# A nanobody against an Omp19-like protein from Histidinibacterium lentulum

The target is a protein from Histidinibacterium lentulum that contains an alkaline proteinase inhibitor/outer membrane lipoprotein Omp19 domain. The sequence used here may cover only one domain of it.

Target sequence: MAQPVAGAPPQGTAPAPASLQERLSGSRLDLREQGGDAEPMTMLLNADGTSQTSVAGLTLTARWQATGDQLCQTDVRFMGMPSDDPSPQCVRVAVSGDRITMTGPGSDGDPETMTGTITPL

The site spans several target strands, carrying Met41, Thr53, Val55, Leu58, Leu60, Val91 and Met114, and adjoining loops, one of which presents Phe78, Met79 and Met81. The acidic Glu33, Glu39 and Glu112 also belong to it.

Starting nanobody: QVQLVESGGGLVQAGGSLRLACIASGRINSNYVMAWFRQAPGKEREFVAAIFLSNDNTYYGESVKGRFTISRDNAKNTVYLQMNRLKPEDTAVYFCAAVDPGKVLKSILDFRAFWGQGTQVTVSS

Predicted structure:
Amino acid sequence: MAQPVAGAPPQGTAPAPASLQERLSGSRLDLREQGGDAEPMTMLLNADGTSQTSVAGLTLTARWQATGDQLCQTDVRFMGMPSDDPSPQCVRVAVSGDRITMTGPGSDGDPETMTGTITPL
Amino acid sequence: QVQLVESGGGLVQAGGSLRLACIASGRINSNYVMAWFRQAPGKEREFVAAIFLSNDNTYYGESVKGRFTISRDNAKNTVYLQMNRLKPEDTAVYFCAAVDPGKVLKSILDFRAFWGQGTQVTVSS
């Protein structure tokens, strides 16, 4: 036989991410407020620990880290203006496949939710 | 609450100039960022220019750098967009926006702007 029939190639899958940090590193998030008319938001979560968040061309930059189910940002700057509060800004994150939900307090403390997609950078 | 009214749009020949004004009413404090955006038919809204009222720092979209200038008159609560060397590609509805960075820096989930109604700019070739 010139070419024996072999079994199918082994079914390999990439390992599941061990952590939220690993899952989000090197990703782009496209987010929109649930049920609202707010502008869509794009977050870039770079593998080097920097982030860039844009709404309609206005830009936030920060350093990011995910621990457990929280995504936290520090050294936050809006169009270069730094925050006067050095505390980390954290949101809770739920991921299902390529979908992501972010929840946390708004600027007035009331709960806010954004939903969207994750794609590789 | 902040209300924004744009004016100064119109029809102009390519190579010409227009000056847009955005008059703000309500409670604008010295920490606001004022910005201009534009939207051409069938296109996404595009950032044009922004000015920080706290320090007059300015930012521009790549397609308008060197041609457009954002400025403000604090006494009149007015922000201007001087548009020079206009091209047909600049044809769009231009919107003024106001953002309180104190809210955005406090919670990314509350990233909201106040918007004006828009003013049409048409550049003929």

All the structures and binding outcomes here come from a model, and none has been measured. Each chain is numbered sequentially, without an antibody numbering scheme. Every variant is made from the best design so far, called the reference, and compared with it. Edits always refer to the binder.

## CDR3 and CDR2 across the site

What does R112Y do? The binder's Arg112, in CDR3, forms salt bridges with the target's Glu33 and Glu112. Predicted binding is weaker, and the model cannot place the variant with confidence, so its contacts are unknown. Losing a positive charge beside two acids is a likely cause.

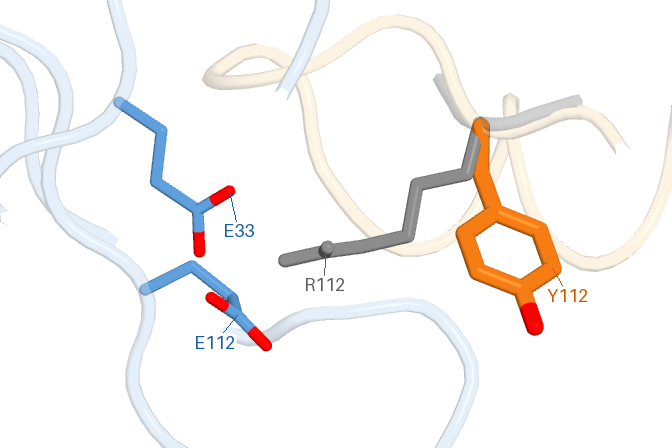
R112Y is laid onto the reference pose near the target's Glu33 and Glu112, with the old side chain gray, the new one orange and target residues blue. The close-ups each come from a single predicted structure, whose polar contacts are dashed; the text counts only contacts that most of the models share.

How does F52W+P101T+F111E fare? The binder's Phe52, in CDR2, rests against the target's Phe78, Met79 and Met81. In CDR3, Pro101 touches target Phe78 and Met81, and Phe111 touches target Val55, Leu58 and Phe78. The combination weakens predicted binding and again yields no reliable pose. A charge among nonpolar residues could be costly, but the three edits cannot be judged separately.

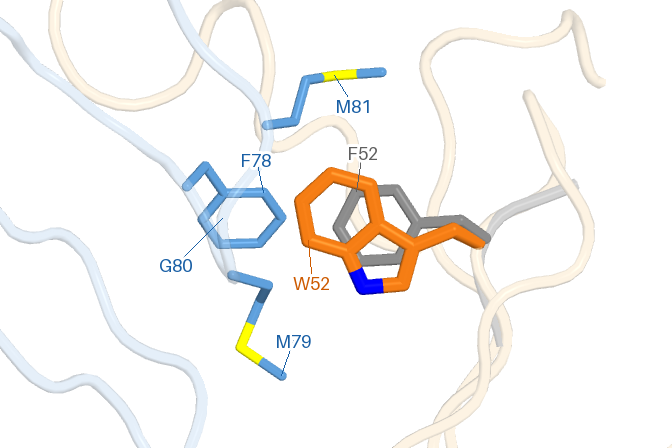
F52W is laid onto the reference pose beside the target's Phe78, Met79 and Met81.

What happens with I108E, where the CDR3 isoleucine lies against the target's Met41, Thr53 and Leu60? Predicted binding is weaker. The glutamate finds no stable partner, and the nanobody shifts, loosening several contacts with the target's Phe78, Met79 and Met81. This mostly nonpolar patch probably offers a carboxylate too little in exchange for the water it must shed.

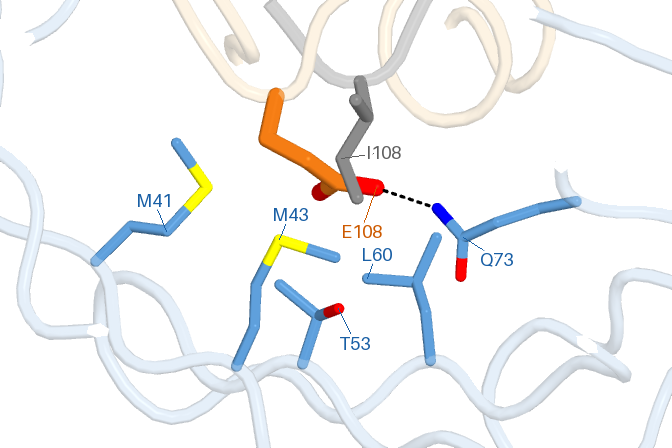
I108E is shown with the target's Met41, Thr53 and Leu60.

## The C-terminal end of CDR3

What comes of A113L? The binder's Ala113 has no consistent contact with the target. Predicted binding is much stronger, and this variant becomes the reference. Leucine reaches the target's Val55 and Leu58, while the framework's Trp115 gains a contact with target Ala56. The longer side chain appears to cover nonpolar surface that alanine leaves unused.

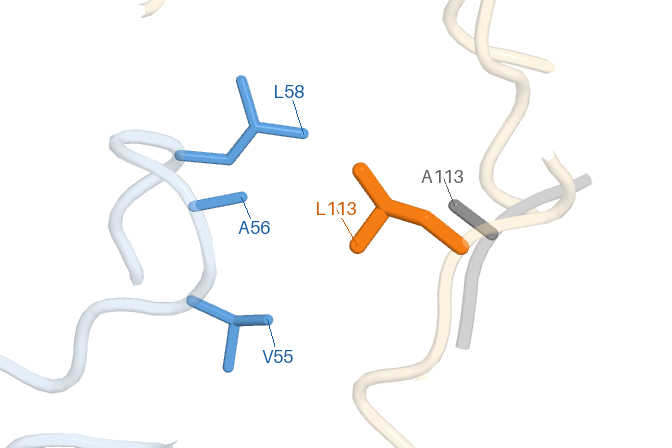
A113L is shown with the target's Val55, Ala56 and Leu58.

What is the effect of D110E? The binder's Asp110 touches target Gly106 and hydrogen-bonds to both the backbone and side chain of target Ser107, close to the like charges of target Asp108 and Glu112. The edit weakens predicted binding. Glutamate keeps both hydrogen bonds, but the binder's Lys106 loses touch with target Ser107, and the binder's Ser107 with target Gly106. The extra methylene may nudge the two loops apart.

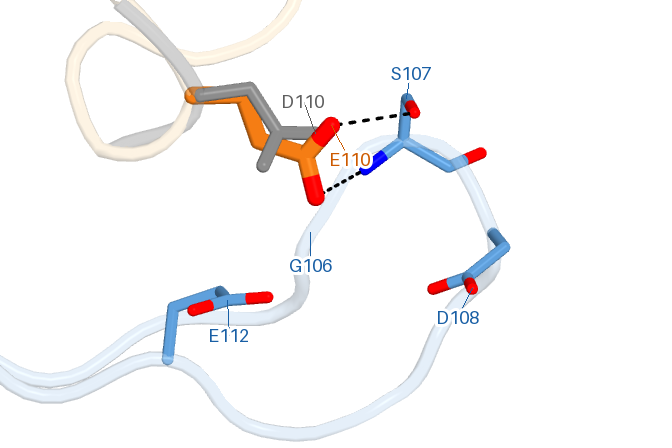
D110E is shown with the target's Gly106, Ser107, Asp108 and Glu112.

## Around the target's Phe78 loop and strands

How does Y59I+V99M+K103Y compare? The binder's Tyr59, in CDR2, lies against target Met79 and hydrogen-bonds to its backbone. In CDR3, Val99 touches target Phe78 and Lys103 touches target Ser107. Predicted binding is much weaker. Each new side chain keeps its partner, but the hydrogen bond disappears, as does the salt bridge from the binder's Arg112 to target Glu33. The contacts do not reveal which edit is responsible.

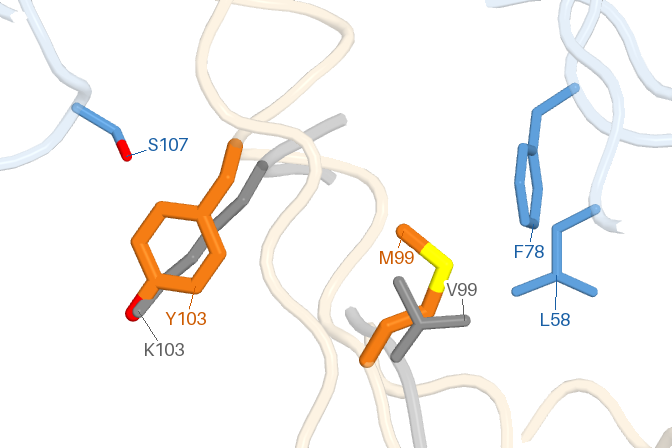
V99M and K103Y are shown with the target's Leu58, Phe78 and Ser107.

What about L109F, where the CDR3 leucine sits against the target's Val91, Thr103, Gly104, Glu112 and Met114? Predicted binding is about the same, so leucine stays. The ring keeps all those partners and adds target Met102 and Thr113, while the binder's Ile108 trades target Met43 for Met114. There seems to be room for a larger nonpolar group, with no net benefit.

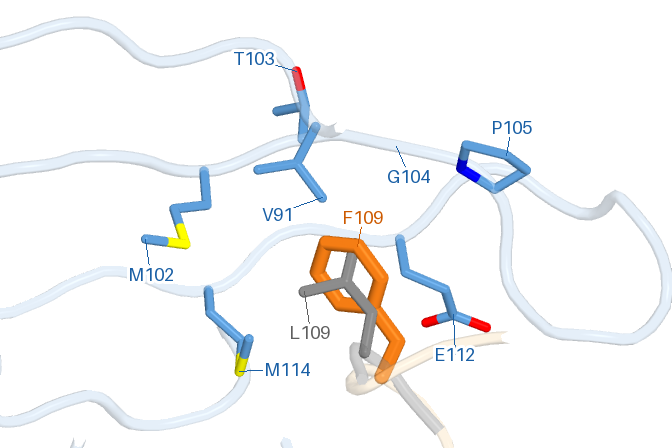
L109F is shown with the target's Val91, Met102, Gly104 and Met114.

Where does F111Y lead? The binder's Phe111 now nestles among the target's Met41, Thr53, Val55, Leu58 and Phe78. Predicted binding turns out much weaker. Tyrosine keeps these contacts except the one with Thr53, and gains no hydrogen bond to the target. Its hydroxyl probably crowds the pocket or is buried without a partner, either of which can make one added oxygen expensive.

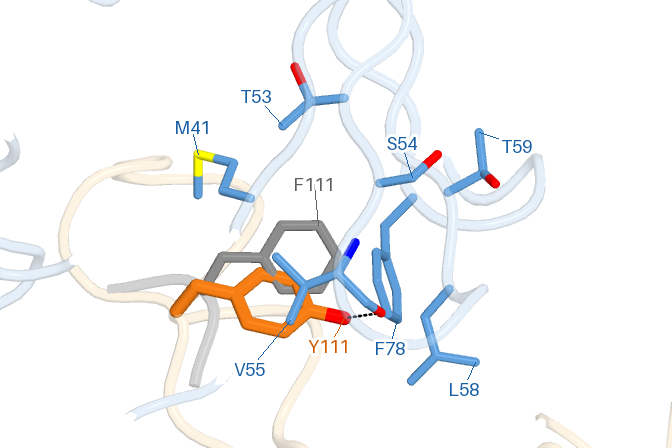
F111Y is shown with the target's Met41, Thr53, Val55, Leu58 and Phe78.

What does V33A change? The binder's Val33, in CDR1, only grazes target Phe78 in the reference. Predicted binding is essentially unchanged, and the edit is not kept. Alanine has no lasting contact with the target, which suggests that the valine's light touch contributes little.

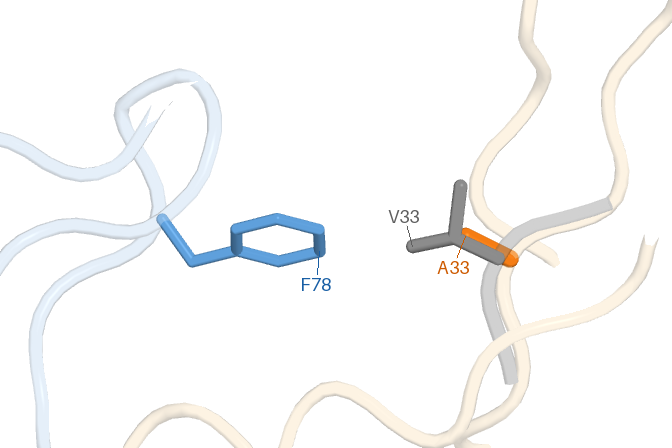
V33A is shown with the target's Phe78.

And Y59F, at the CDR2 tyrosine that lies against target Met79 and hydrogen-bonds to its backbone? Predicted binding holds about level, and tyrosine stays. Phenylalanine keeps the packing but cannot form that bond, while the binder's Ile108 gains a backbone hydrogen bond to target Gln89. The hydroxyl appears dispensable, so its loss alone is unlikely to explain the result of Y59I+V99M+K103Y.

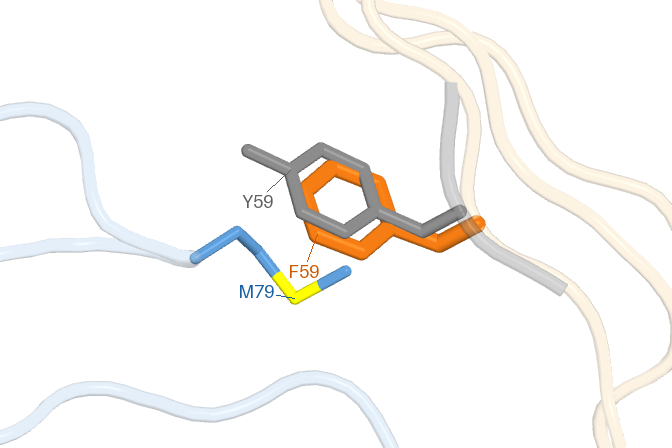
Y59F is shown with the target's Met79.

## CDR3 beside the target's Pro105 to Glu112

What follows from S107N? The binder's Ser107 hydrogen-bonds to the backbone of target Pro105 and touches target Gly106. Predicted binding is weaker. Asparagine keeps the hydrogen bond but loses the Gly106 contact, and the binder's Leu105, Lys106 and Ile108 each lose a contact too. A small side chain probably lets CDR3 sit closer to the target backbone here.

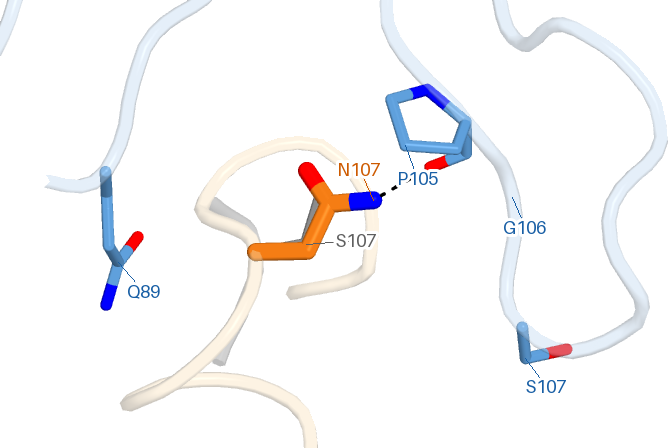
S107N is shown with the target's Pro105, Gly106 and Ser107.

How does L109N fare, at the leucine that rests on the target's Val91, Thr103, Gly104, Glu112 and Met114? The edit makes predicted binding much weaker. Asparagine gains a hydrogen bond to the backbone of target Glu112 but packs only against Met114, and the binder's Leu105 loses target Met81 and Pro82. Since phenylalanine is tolerated here, nonpolar coverage seems to be worth more than the new hydrogen bond.

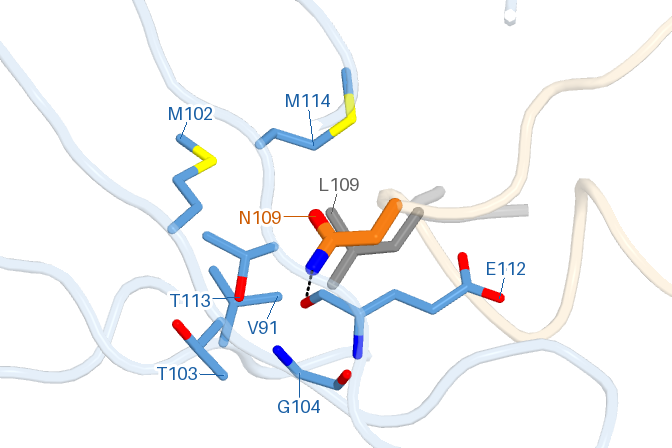
L109N is shown with the target's Val91, Gly104, Glu112 and Met114.

What does R112Y do now that the reference carries Leu113? The binder's Arg112 still pairs with the target's Glu33 and Glu112. Predicted binding is weaker here as well. This time there is a pose to inspect: tyrosine holds no steady contact, and the binder's Val104, Leu105 and Ile108 each lose one. The salt bridges may help hold the rest of CDR3 in place.

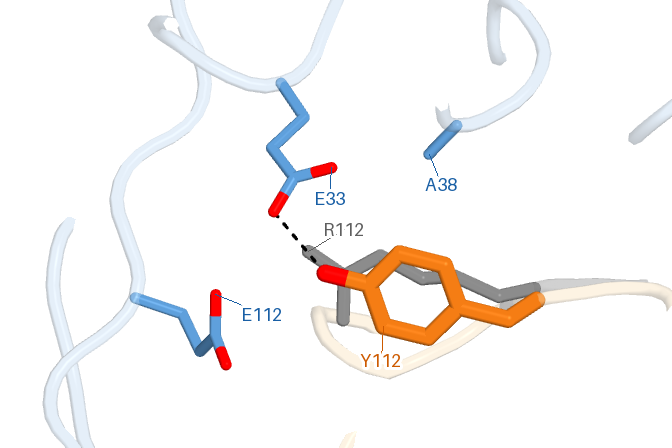
R112Y is shown with the target's Glu33, Ala38 and Glu112.

What is the result of I108E+D110N+R112S? In the reference, the binder's Ile108 touches target Met43 and Leu60, Asp110 touches target Gly106 and hydrogen-bonds to target Ser107, and Arg112 bridges to the two target glutamates. Predicted binding is much weaker.

The pose shifts, leaving the binder's Glu108 by target Gly106 and near the like charge of target Glu112. The binder's Asn110 moves to target Ala38, and its Ser112 just brushes target Ser107. Nonpolar packing, hydrogen bonds and salt bridges are lost together, so the blame cannot be divided, although I108E alone is already unfavorable on the starting design.

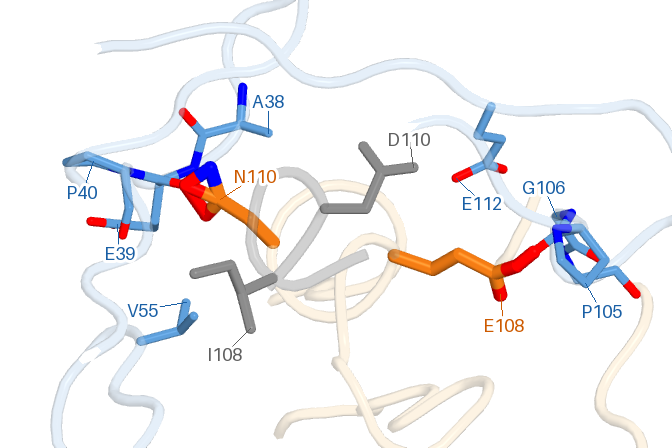
D110N and I108E are shown with the old binder laid onto the new pose, near the target's Ala38, Gly106, Ser107 and Glu112.

## The span from the target's Phe78 to Met114

What does N31S+L105F+R112K do? The binder's Asn31, in CDR1, has no regular partner on the target. Its Leu105 lies along target Val76, Arg77, Phe78, Met81, Pro82 and Ser83, with a backbone hydrogen bond to target Gln89. Its Arg112 pairs with target Glu33 and Glu112. Predicted binding is stronger, and all three edits pass into the new reference.

The binder's Ser31 makes no steady contact either, Phe105 keeps the leucine's partners, and Lys112 keeps both salt bridges while also touching target Ala38. The backbones of binder Val104 and Ile108 gain hydrogen bonds to target Gln89. CDR3 may be better seated as a whole, but no single edit can be credited.

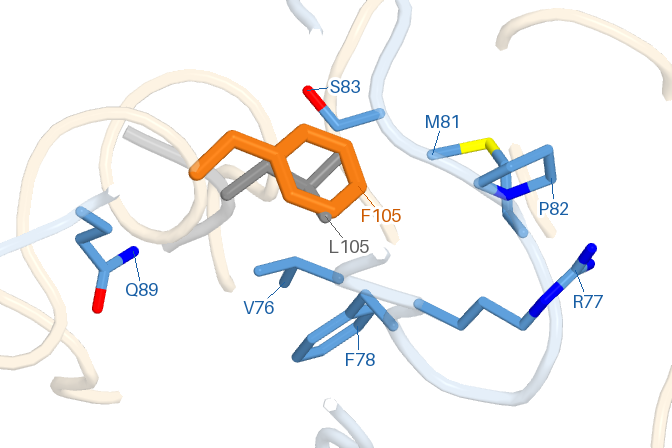
L105F is shown with the target's Val76, Phe78, Met81, Pro82 and Gln89.

What happens with I108V? The binder's Ile108 now touches the target's Met41, Thr53, Leu60 and Gln89, with its backbone bonded to Gln89. Predicted binding hardly moves, and isoleucine stays. Valine keeps Met41, Thr53 and the hydrogen bond, while the binder's Val104 and Phe111 take up the contact with target Leu60. Neighbors can apparently make up for a smaller side chain, provided it remains nonpolar.

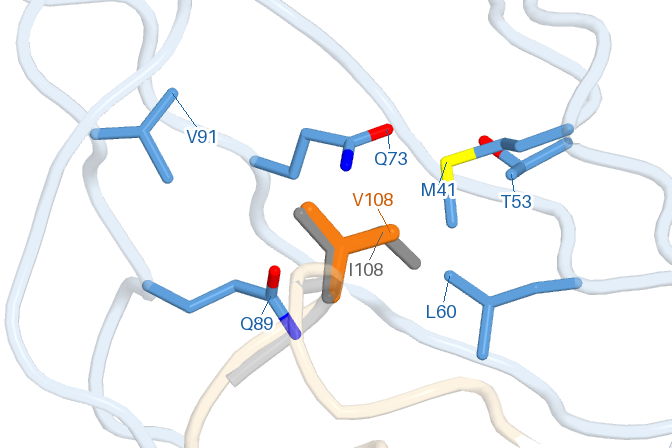
I108V is shown with the target's Met41, Thr53, Leu60 and Gln89.

How does L109I compare, with the leucine still against the target's Val91, Thr103, Gly104, Glu112 and Met114? Predicted binding is weaker. Isoleucine loses target Thr103, and other contacts rearrange: the binder's Ile108 lets go of target Met41, and its Phe111 of target Thr53. Leucine and phenylalanine both branch farther from the backbone than isoleucine does, so shape probably matters here alongside nonpolar character.

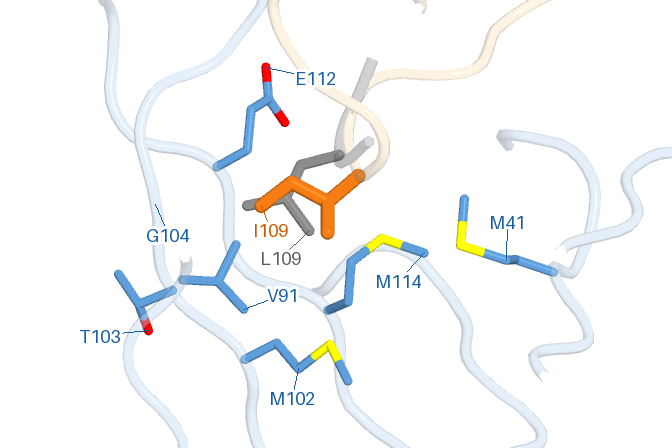
L109I is shown with the target's Val91, Thr103, Gly104 and Met114.

What comes of P101V, where the CDR3 proline touches the target's Phe78 and Met81? Predicted binding is stronger, and the variant becomes the reference. Valine touches only Phe78, and the binder's Ile108 no longer packs against target Gln89, so added packing does not explain the gain. The binder's Asp110 is no longer close to the like charge of target Asp108, and removing proline may let the loop relax, but both explanations are tentative.

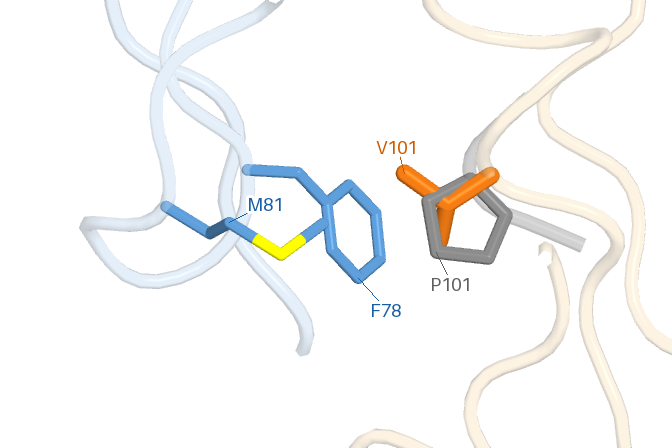
P101V is shown with the target's Phe78 and Met81.

## The interface as a whole

The best design overall carries N31S+P101V+L105F+R112K+A113L. Its predicted binding is much stronger than that of the starting nanobody, and its interface is modelled with confidence.

Final nanobody: QVQLVESGGGLVQAGGSLRLACIASGRINSSYVMAWFRQAPGKEREFVAAIFLSNDNTYYGESVKGRFTISRDNAKNTVYLQMNRLKPEDTAVYFCAAVDVGKVFKSILDFKLFWGQGTQVTVSS

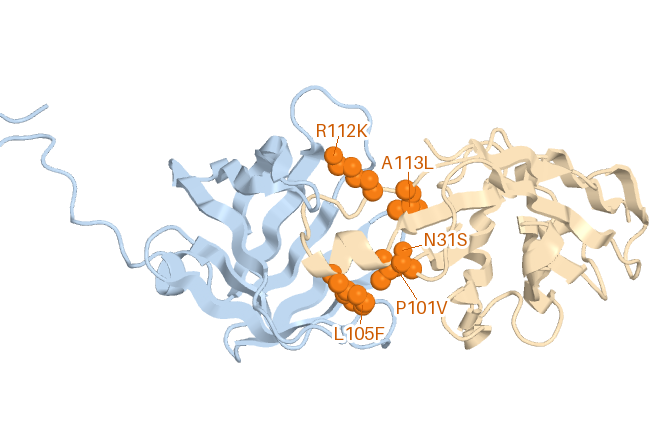
The final complex has the target in pale blue and the binder in pale orange, with side chains that differ from the start as orange spheres.

The predictions favor a CDR3 that lays well-fitted nonpolar side chains across the target's strands. On the binder, this means leucine at 113 to reach target Val55 and Leu58, phenylalanine at 111 beside them, isoleucine or valine at 108 over target Met41 and Thr53, and leucine or phenylalanine at 109 against target Val91 and Met114.

The target's Phe78 loop is covered by the binder's Phe52, Val99, Val101 and Phe105, with either tyrosine or phenylalanine at binder position 59 against target Met79. Valine is preferred to proline at 101, while the support for Phe105 comes only from a combined variant. The framework's Phe37, Phe47 and Trp115 extend the packing, and the size of binder residue 33 seems to matter little.

For polar contacts, the predictions favor a positive residue at binder position 112 facing target Glu33 and Glu112, and the short Ser107 and Asp110 of the binder against the target's Pro105 to Ser107. The best design also pairs its Arg45 with target Glu39 and hydrogen-bonds its CDR3 backbone to target Gln89. The changes to avoid in the binder, by these predictions, are glutamate at 108, asparagine or isoleucine at 109, a ring hydroxyl at 111, longer side chains at 107 and 110, and loss of the positive charge at 112.